Nanobody design against L-rhamnose mutarotase

The target was L-rhamnose mutarotase from Paenibacillaceae, possibly a single domain of it.

Target sequence: MEKRAFTINIKAGAEAEYKRRHEAVWPRVREALRRHGVRSYSIFMQGTTLFAYMEMEGDFEESFRQLHQDPASVEWRDYMSDLIIRDENMGFHFLECVFRLDGFEPHREGASVRHEASR

Starting nanobody, numbered sequentially rather than by an antibody scheme: QVQLQESGGGLVQAGGSLRLSCAASGGTLRIFAMGWFRQAPGKEREFVAASLRNPLFIYYADSVRGRFTISRDNAKNTVYLEMNSLKPEDTAVYYCAASTDVNAVVFDEEGYEFWGQGTQVTVSS

Backbone model:
Amino acid sequence: MEKRAFTINIKAGAEAEYKRRHEAVWPRVREALRRHGVRSYSIFMQGTTLFAYMEMEGDFEESFRQLHQDPASVEWRDYMSDLIIRDENMGFHFLECVFRLDGFEPHREGASVRHEASR
Amino acid sequence: QVQLQESGGGLVQAGGSLRLSCAASGGTLRIFAMGWFRQAPGKEREFVAASLRNPLFIYYADSVRGRFTISRDNAKNTVYLEMNSLKPEDTAVYYCAASTDVNAVVFDEEGYEFWGQGTQVTVSS
Repeated sequence: MEKRAFTINIKAGAEAEYKRRHEAVWPRVREALRRHGVRSYSIFMQGTTLFAYMEMEGDFEESFRQLHQDPASVEWRDYMSDLIIRDENMGFHFLECVFRLDGFEPHREGASVRHEASR
Repeated sequence: QVQLQESGGGLVQAGGSLRLSCAASGGTLRIFAMGWFRQAPGKEREFVAASLRNPLFIYYADSVRGRFTISRDNAKNTVYLEMNSLKPEDTAVYYCAASTDVNAVVFDEEGYEFWGQGTQVTVSS
């Protein structure tokens, strides 16, 4: 499972419309995400900065490249393009992972730690 | 202004391979997208492949996916197209194109401001 985070910036004043469009993400876009190996995808907003976290099966670079050029993804990006501040990387700013803790093992000494190692 | 020079075209038998190159020179603008289009006789020019500066952002036409590989050397402002498993249907003039507009739709020729003169690729059966 590949885990990546990135930021996207939106234009000033676009916050409410960005949220509104994501209330009804097109079914064919959700299908494209699943088809190309996305298993978890969350987008958080602070001001005009979006923080995205994605979990993807397979090789991330190849799977992301395939997802990015999928016709459904292309149409969605065109639809969203009036809100997004683009740059050389289409507005995607991938973040360096500086700490990762995956799958806590249950501990016998009374610690209450939930572990979902197979999910 | 940005000038594009293609090279590497030629005649090859079906199943063969060719490597195209396109070097950008001139101008002060930072190039966003570099790509390849092709035009067969009597047909409309069609998208083949494109690359942004970051190789995570690469695009292929369905007809060439898996057979062609685009790559880019940003230091040389050069884009390459490795064409493998060539078919007679790949016979066309191949044009290099470049765009400086980060909002361009990279598979639409309307998004490209600069064009090379083209290089002929002929695939014989």

All structures and effects on binding described here came from computational prediction, not from experiments.

The first mutant changed the nanobody's arginine 30 to phenylalanine, tyrosine 59 to tryptophan and asparagine 103 to tyrosine. Arg30, in CDR1, had formed a salt bridge with target Glu88. Tyr59, in CDR2, had rested on target His68 and Gln69, hydrogen bonding to the histidine, and Asn103, in CDR3, had made a backbone hydrogen bond to target Arg86. The mutant ranked about level with the start, which remained the running best. Phe30 and Trp59 kept the same neighbors without the polar bonds, while Tyr103 hydrogen bonded to the backbone of target Ile84 and Arg86. Gains and losses may have cancelled.

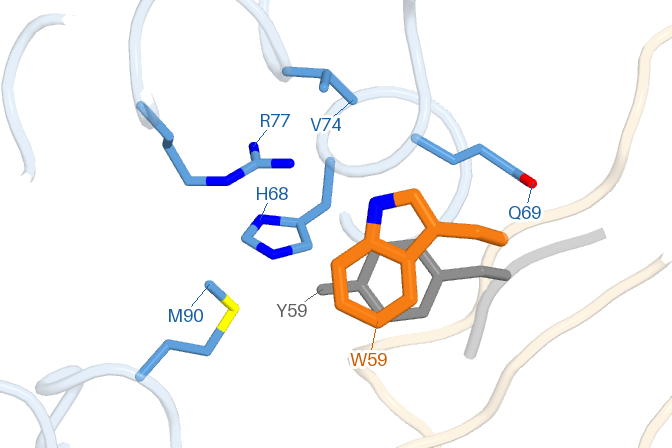
Tyrosine 59 to tryptophan near target His68 and Gln69, with the old side chain gray, the new one orange and target residues blue. Only one of the repeated predictions is pictured each time, with dashes for its possible hydrogen bonds; a bond that most other predictions lack is treated as absent in the text.

Next came leucine 52 to aspartate and phenylalanine 57 to serine, both in CDR2. Leu52 had touched target Met90, and Phe57 had sat against target Phe64, His68, Asn89, Met90 and Phe92. The predicted effect was strongly negative, and the mutant could not be placed reliably on the target. Small polar side chains probably could not cover this largely hydrophobic patch.

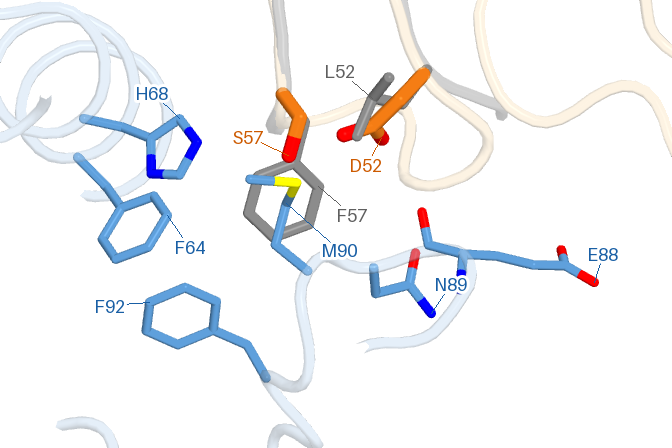
Phenylalanine 57 to serine and leucine 52 to aspartate, overlaid on the earlier pose beside target Phe64, Met90 and Phe92.

Another mutant paired phenylalanine 57 to tryptophan, at that same patch, with tyrosine 59 to tryptophan, beside target His68 and Gln69. It ranked better and became the running best. Trp57 lay against target Phe64, His68, Met90 and Phe92, and Trp59 against His68 and Gln69. Nanobody Leu56 and Ile58 gained backbone hydrogen bonds to target His68 and Gln69 respectively, although nanobody Arg53 lost its salt bridge to target Glu88. The larger rings may have seated CDR2 more snugly, but neither was tested alone.

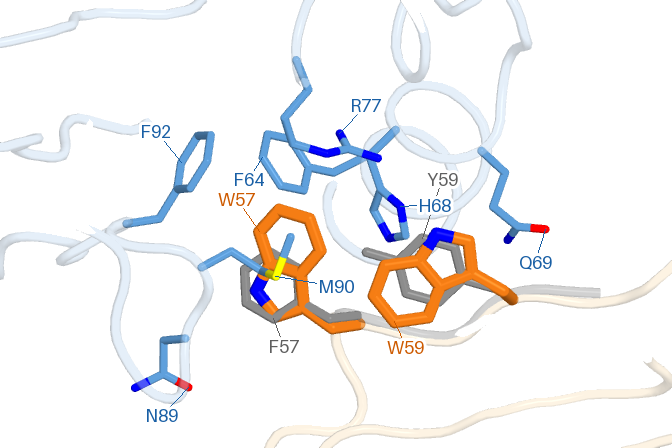
Phenylalanine 57 to tryptophan and tyrosine 59 to tryptophan, with target Phe64, His68, Gln69 and Met90.

Leucine 56 to tyrosine was then combined with isoleucine 58 to leucine. Besides their backbone bonds, Leu56 had contacted target Glu61, Phe64 and Phe94, and Ile58 had leaned on target Arg65. This mutant was far inferior by the score. Tyr56 lost target Phe94 and the backbone bond, Leu58 lost target Arg65, and nanobody Tyr60 lost its backbone bond to target Gln69. The altered shapes seemed to have loosened this stretch.

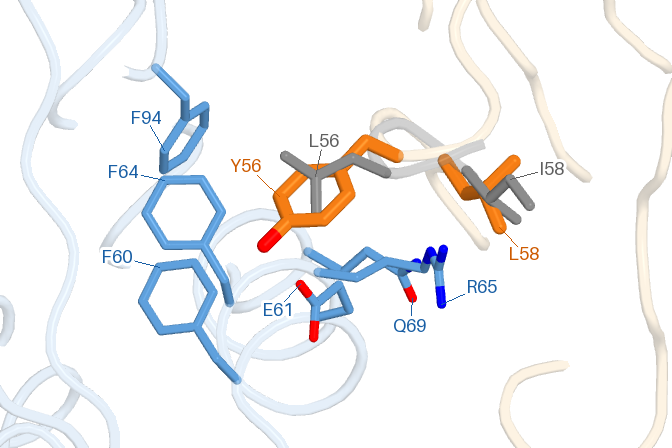
Leucine 56 to tyrosine and isoleucine 58 to leucine, with target Glu61, Phe64, Arg65 and Phe94.

The following mutant carried arginine 30 to serine, isoleucine 58 to tyrosine and valine 102 to tryptophan. Arg30 had paired with target Glu88, Ile58 had met target Arg65 and Gln69, and Val102, in CDR3, had lain along target Arg86 and Asp87. It ranked much worse, with no dependable binding mode. The lost charge pair or crowding by either new ring could have been responsible.

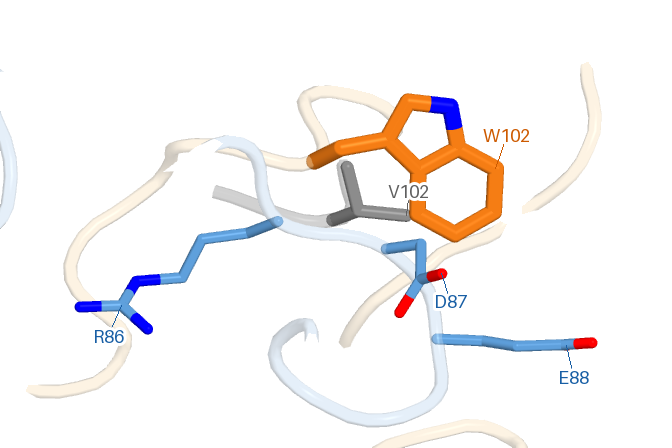
Valine 102 to tryptophan beside target Arg86, Asp87 and Glu88.

Tryptophan 57 to asparagine was tried with phenylalanine 107 to tyrosine. Trp57 had covered the patch around target Phe64 and Met90, and Phe107, in CDR3, had touched target Val74. The predicted effect was heavily negative, and the placement was again uncertain. As with serine, removing the ring at 57 was a likely cause, though both tests included a second mutation.

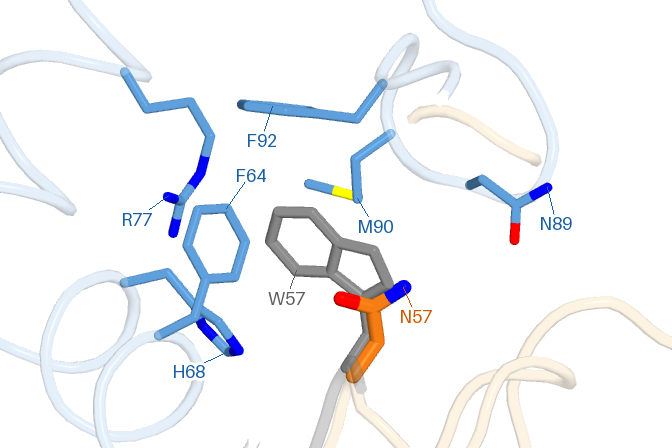
Tryptophan 57 to asparagine, overlaid on the earlier pose among target Phe64, His68, Met90 and Phe92.

Leucine 56 to phenylalanine was made alone, at the position facing target Glu61, Phe64 and Phe94. The mutant ranked worse. Phe56 kept those neighbors and added target Phe60, but its backbone bond moved from target His68 to Arg65. Nanobody Pro55 lost its backbone bond to target Arg65, and nanobody Ile58 lost both its packing there and its bond to target Gln69. Other bonds formed, but fitting the ring apparently cost the loop more than it gained.

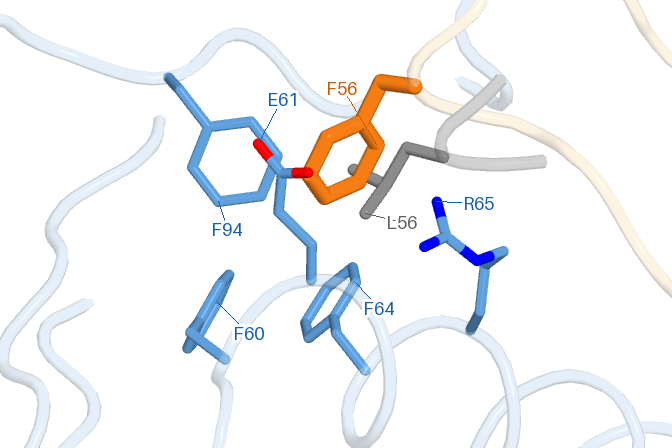
Leucine 56 to phenylalanine among target Phe60, Glu61, Phe64 and Phe94.

Arginine 53 to histidine altered a CDR2 residue that by then only grazed target Glu88. The result was inferior by the score. His53 made no lasting contact with the target. Such a slight contact hardly explained the drop, although a long, positive side chain may have suited the nearby glutamate.

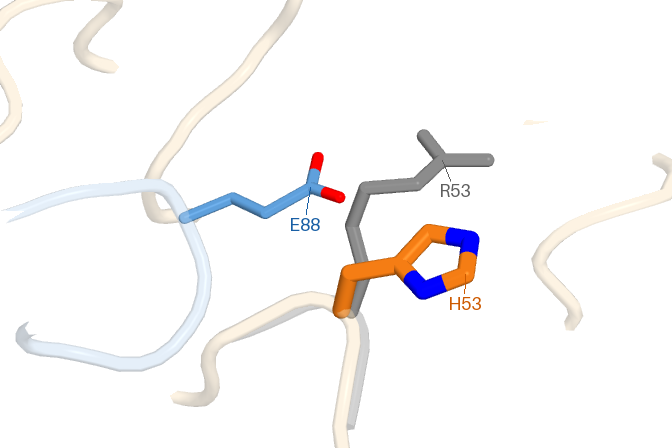
Arginine 53 to histidine near target Glu88.

Arginine 30 to phenylalanine, leucine 56 to phenylalanine and asparagine 103 to tyrosine were then made together. Arg30 had held its salt bridge to target Glu88, Leu56 had faced target Glu61, Phe64 and Phe94, and Asn103 had only brushed target Arg86. The predicted effect was strongly positive, making this the running best. Tyr103 lay against target Ser81 and Arg86 and hydrogen bonded to the backbone of Ile84 and Arg86. Phe56 contacted target Glu61 and Phe64, while Phe30 scarcely reached Glu88. Nanobody Trp59 shifted from target His68 onto Arg65, bonding to its backbone. Tyr103 was a plausible contributor, but each mutation had already appeared in a level or inferior mutant, so the gain seemed to depend on context.

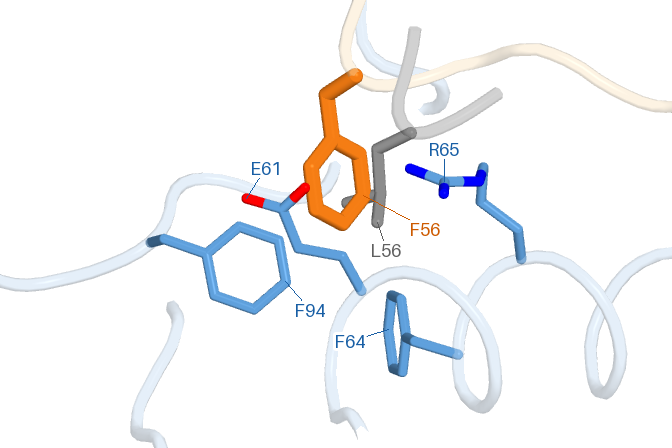
Leucine 56 to phenylalanine with target Glu61, Phe64, Arg65 and Phe94.

Leucine 52 to isoleucine changed only the branching of the side chain touching target Met90. The mutant ranked far worse, and no trustworthy complex emerged. Since hydrophobicity was preserved, this site probably required leucine's particular shape.

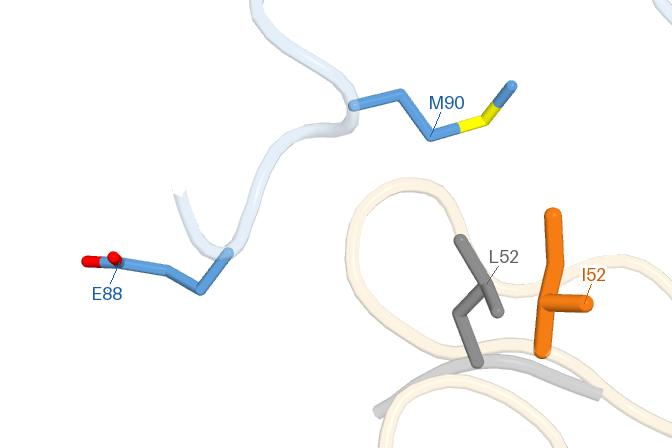
Leucine 52 to isoleucine near target Glu88 and Met90.

Valine 105 to asparagine replaced a CDR3 residue that had rested on target Val74. This mutant was superior by the score and took over as the running best. Asn105 made little contact with target Val74, while nanobody Trp57 gained a hydrogen bond to target Asn89. The local contacts did not explain the gain, which may have been indirect.

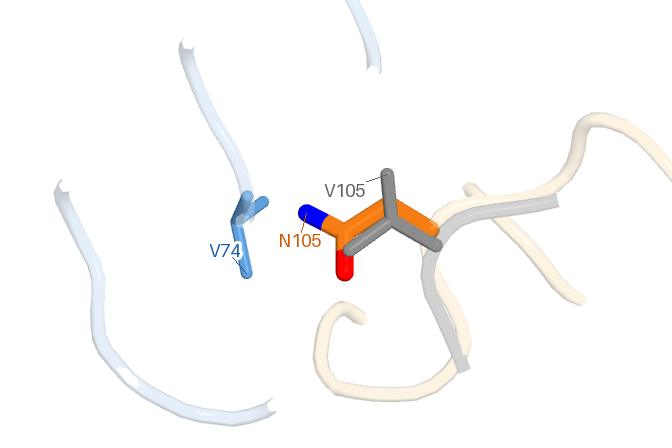
Valine 105 to asparagine beside target Val74.

The next mutant combined phenylalanine 30 to histidine, isoleucine 58 to threonine and phenylalanine 107 to methionine. Phe30 had lain on target Glu88, Ile58 on target Arg65, and Phe107 across target His68, Gln69 and Val74. It ranked much worse. His30 hydrogen bonded to target Glu88, but Thr58 and Met107 made only glancing contacts, and nanobody Trp59 left target Arg65. Lost packing along the target's helices probably outweighed the new bond.

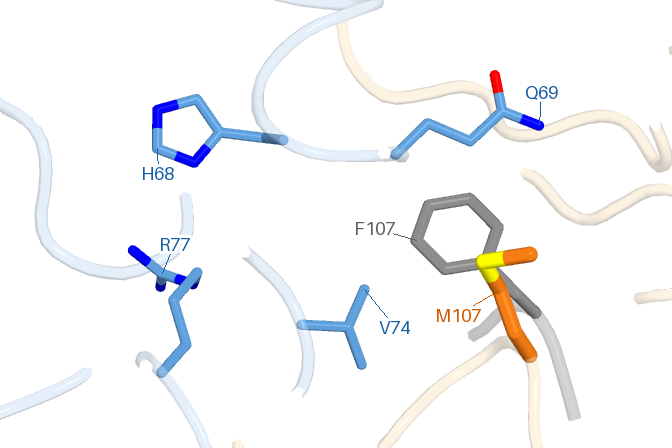
Phenylalanine 107 to methionine with target His68, Gln69 and Val74.

Arginine 53 to lysine kept the charge of a residue that had regained its salt bridge to target Glu88. The predicted effect was roughly neutral, and the running best stood. Lys53 hardly touched the glutamate, and nanobody Trp57 lost contact with target Asn89. Taken with the histidine result, this suggested that positive charge mattered more than the salt bridge itself.

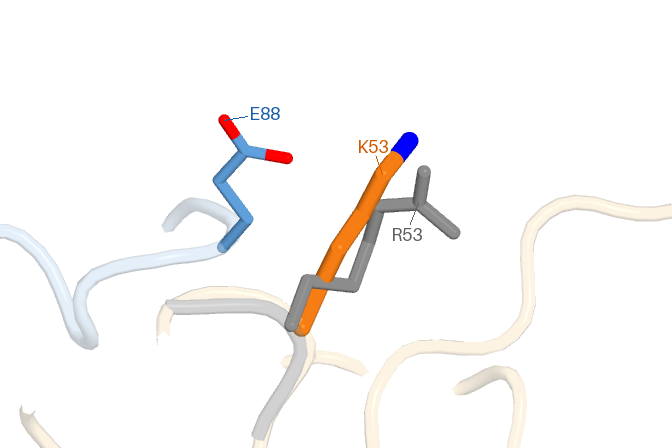
Arginine 53 to lysine near target Glu88.

Phenylalanine 30 to leucine, leucine 52 to asparagine and tyrosine 103 to isoleucine followed. The old residues had contacted target Glu88, Met90, and Ser81, Ile84 and Arg86, respectively. By the score, the mutant was greatly inferior. It docked differently, with Leu30 at target Gln69, Asn52 still at Met90, and Ile103 on Phe64, Phe92 and Phe94. Losing Tyr103's hydrogen bonds or Leu52's fit may have undone the earlier arrangement.

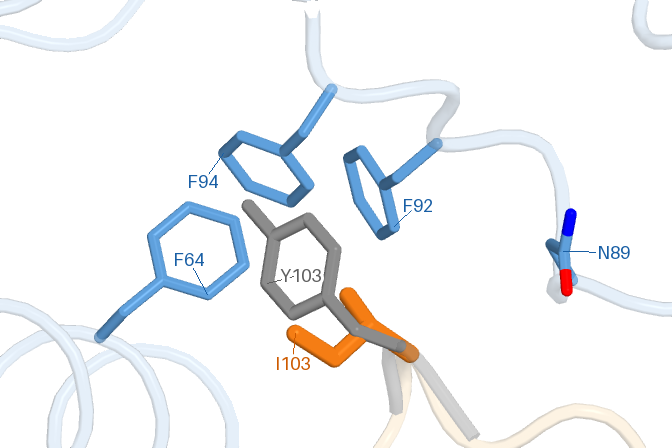
Tyrosine 103 to isoleucine near target Phe64, Phe92 and Phe94, with the old nanobody overlaid on the new pose.

Phenylalanine 56 to glutamate was paired with isoleucine 58 to aspartate. Phe56 had sat on target Glu61 and Phe64, and Ile58 on target Arg65. The predicted effect was sharply negative, leaving no credible docked structure. Both acids gave up nonpolar surface, and Glu56 may also have been repelled by target Glu61.

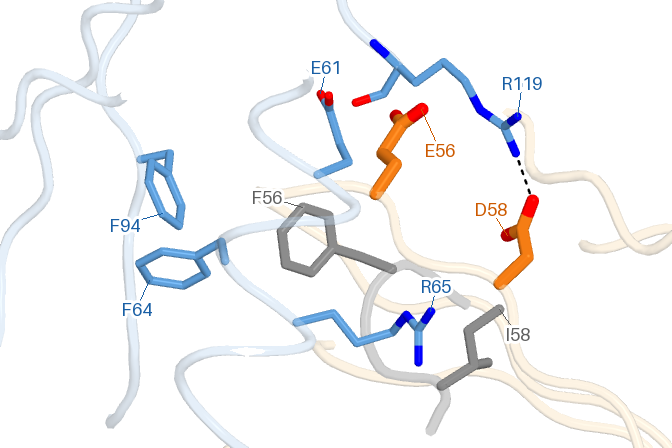
Phenylalanine 56 to glutamate and isoleucine 58 to aspartate, with target Glu61, Phe64 and Arg65.

Phenylalanine 56 to leucine and tryptophan 59 to tyrosine restored two starting residues. Phe56 had contacted target Glu61 and Phe64, Trp59 had contacted target Arg65, Gln69 and Met90, and both had bonded to the backbone of target Arg65. The mutant ranked far worse. Both bonds disappeared, and Tyr59 retained only target Gln69. Leucine had earlier beaten phenylalanine at 56, so the loss probably reflected Trp59 or the two rings working together.

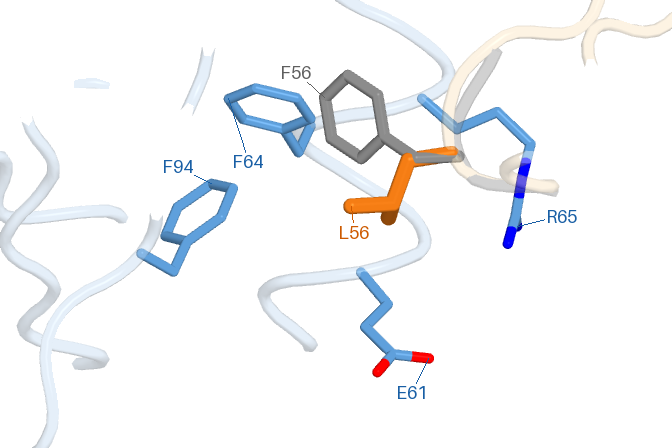
Phenylalanine 56 to leucine near target Glu61, Phe64 and Arg65, with the old nanobody overlaid on the new pose.

The best design overall carried Phe30, Phe56, Trp57, Trp59, Tyr103 and Asn105. It ranked far better than the start, and its interface was predicted with confidence.

Final sequence: QVQLQESGGGLVQAGGSLRLSCAASGGTLFIFAMGWFRQAPGKEREFVAASLRNPFWIWYADSVRGRFTISRDNAKNTVYLEMNSLKPEDTAVYYCAASTDVYANVFDEEGYEFWGQGTQVTVSS

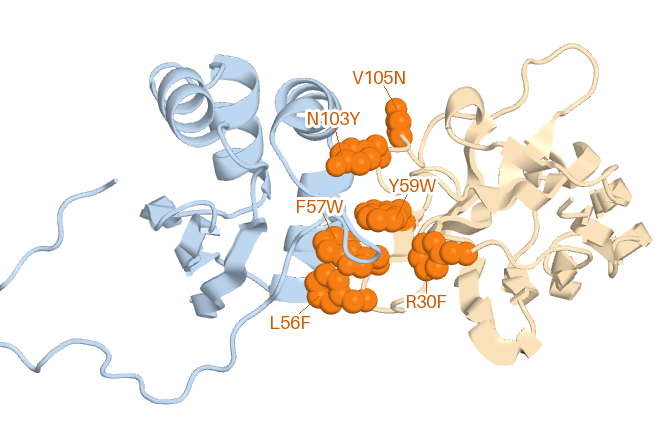
The final complex, with the target pale blue, the nanobody pale orange and side chains that differ from the start as orange spheres.

The predictions favored an interface built on an aromatic CDR2: tryptophan at 57 over target Phe64, Met90 and Phe92, tryptophan at 59 along target Arg65 and Gln69, and leucine at 52 against target Met90. Isoleucine was retained at 58, beside target Arg65, and phenylalanine at 56 was favored only in combination. In CDR3, the best design used Tyr103 to reach the backbone of target Ile84 and Arg86, Phe107 to cover target His68, Gln69 and Val74, and a polar residue at 105. Near target Glu88, either arginine or lysine served at 53, while position 30 needed no salt bridge. The predictions disfavored mutants with small polar or acidic residues at 52, 56, 57 or 58, and even a change of branching at 52.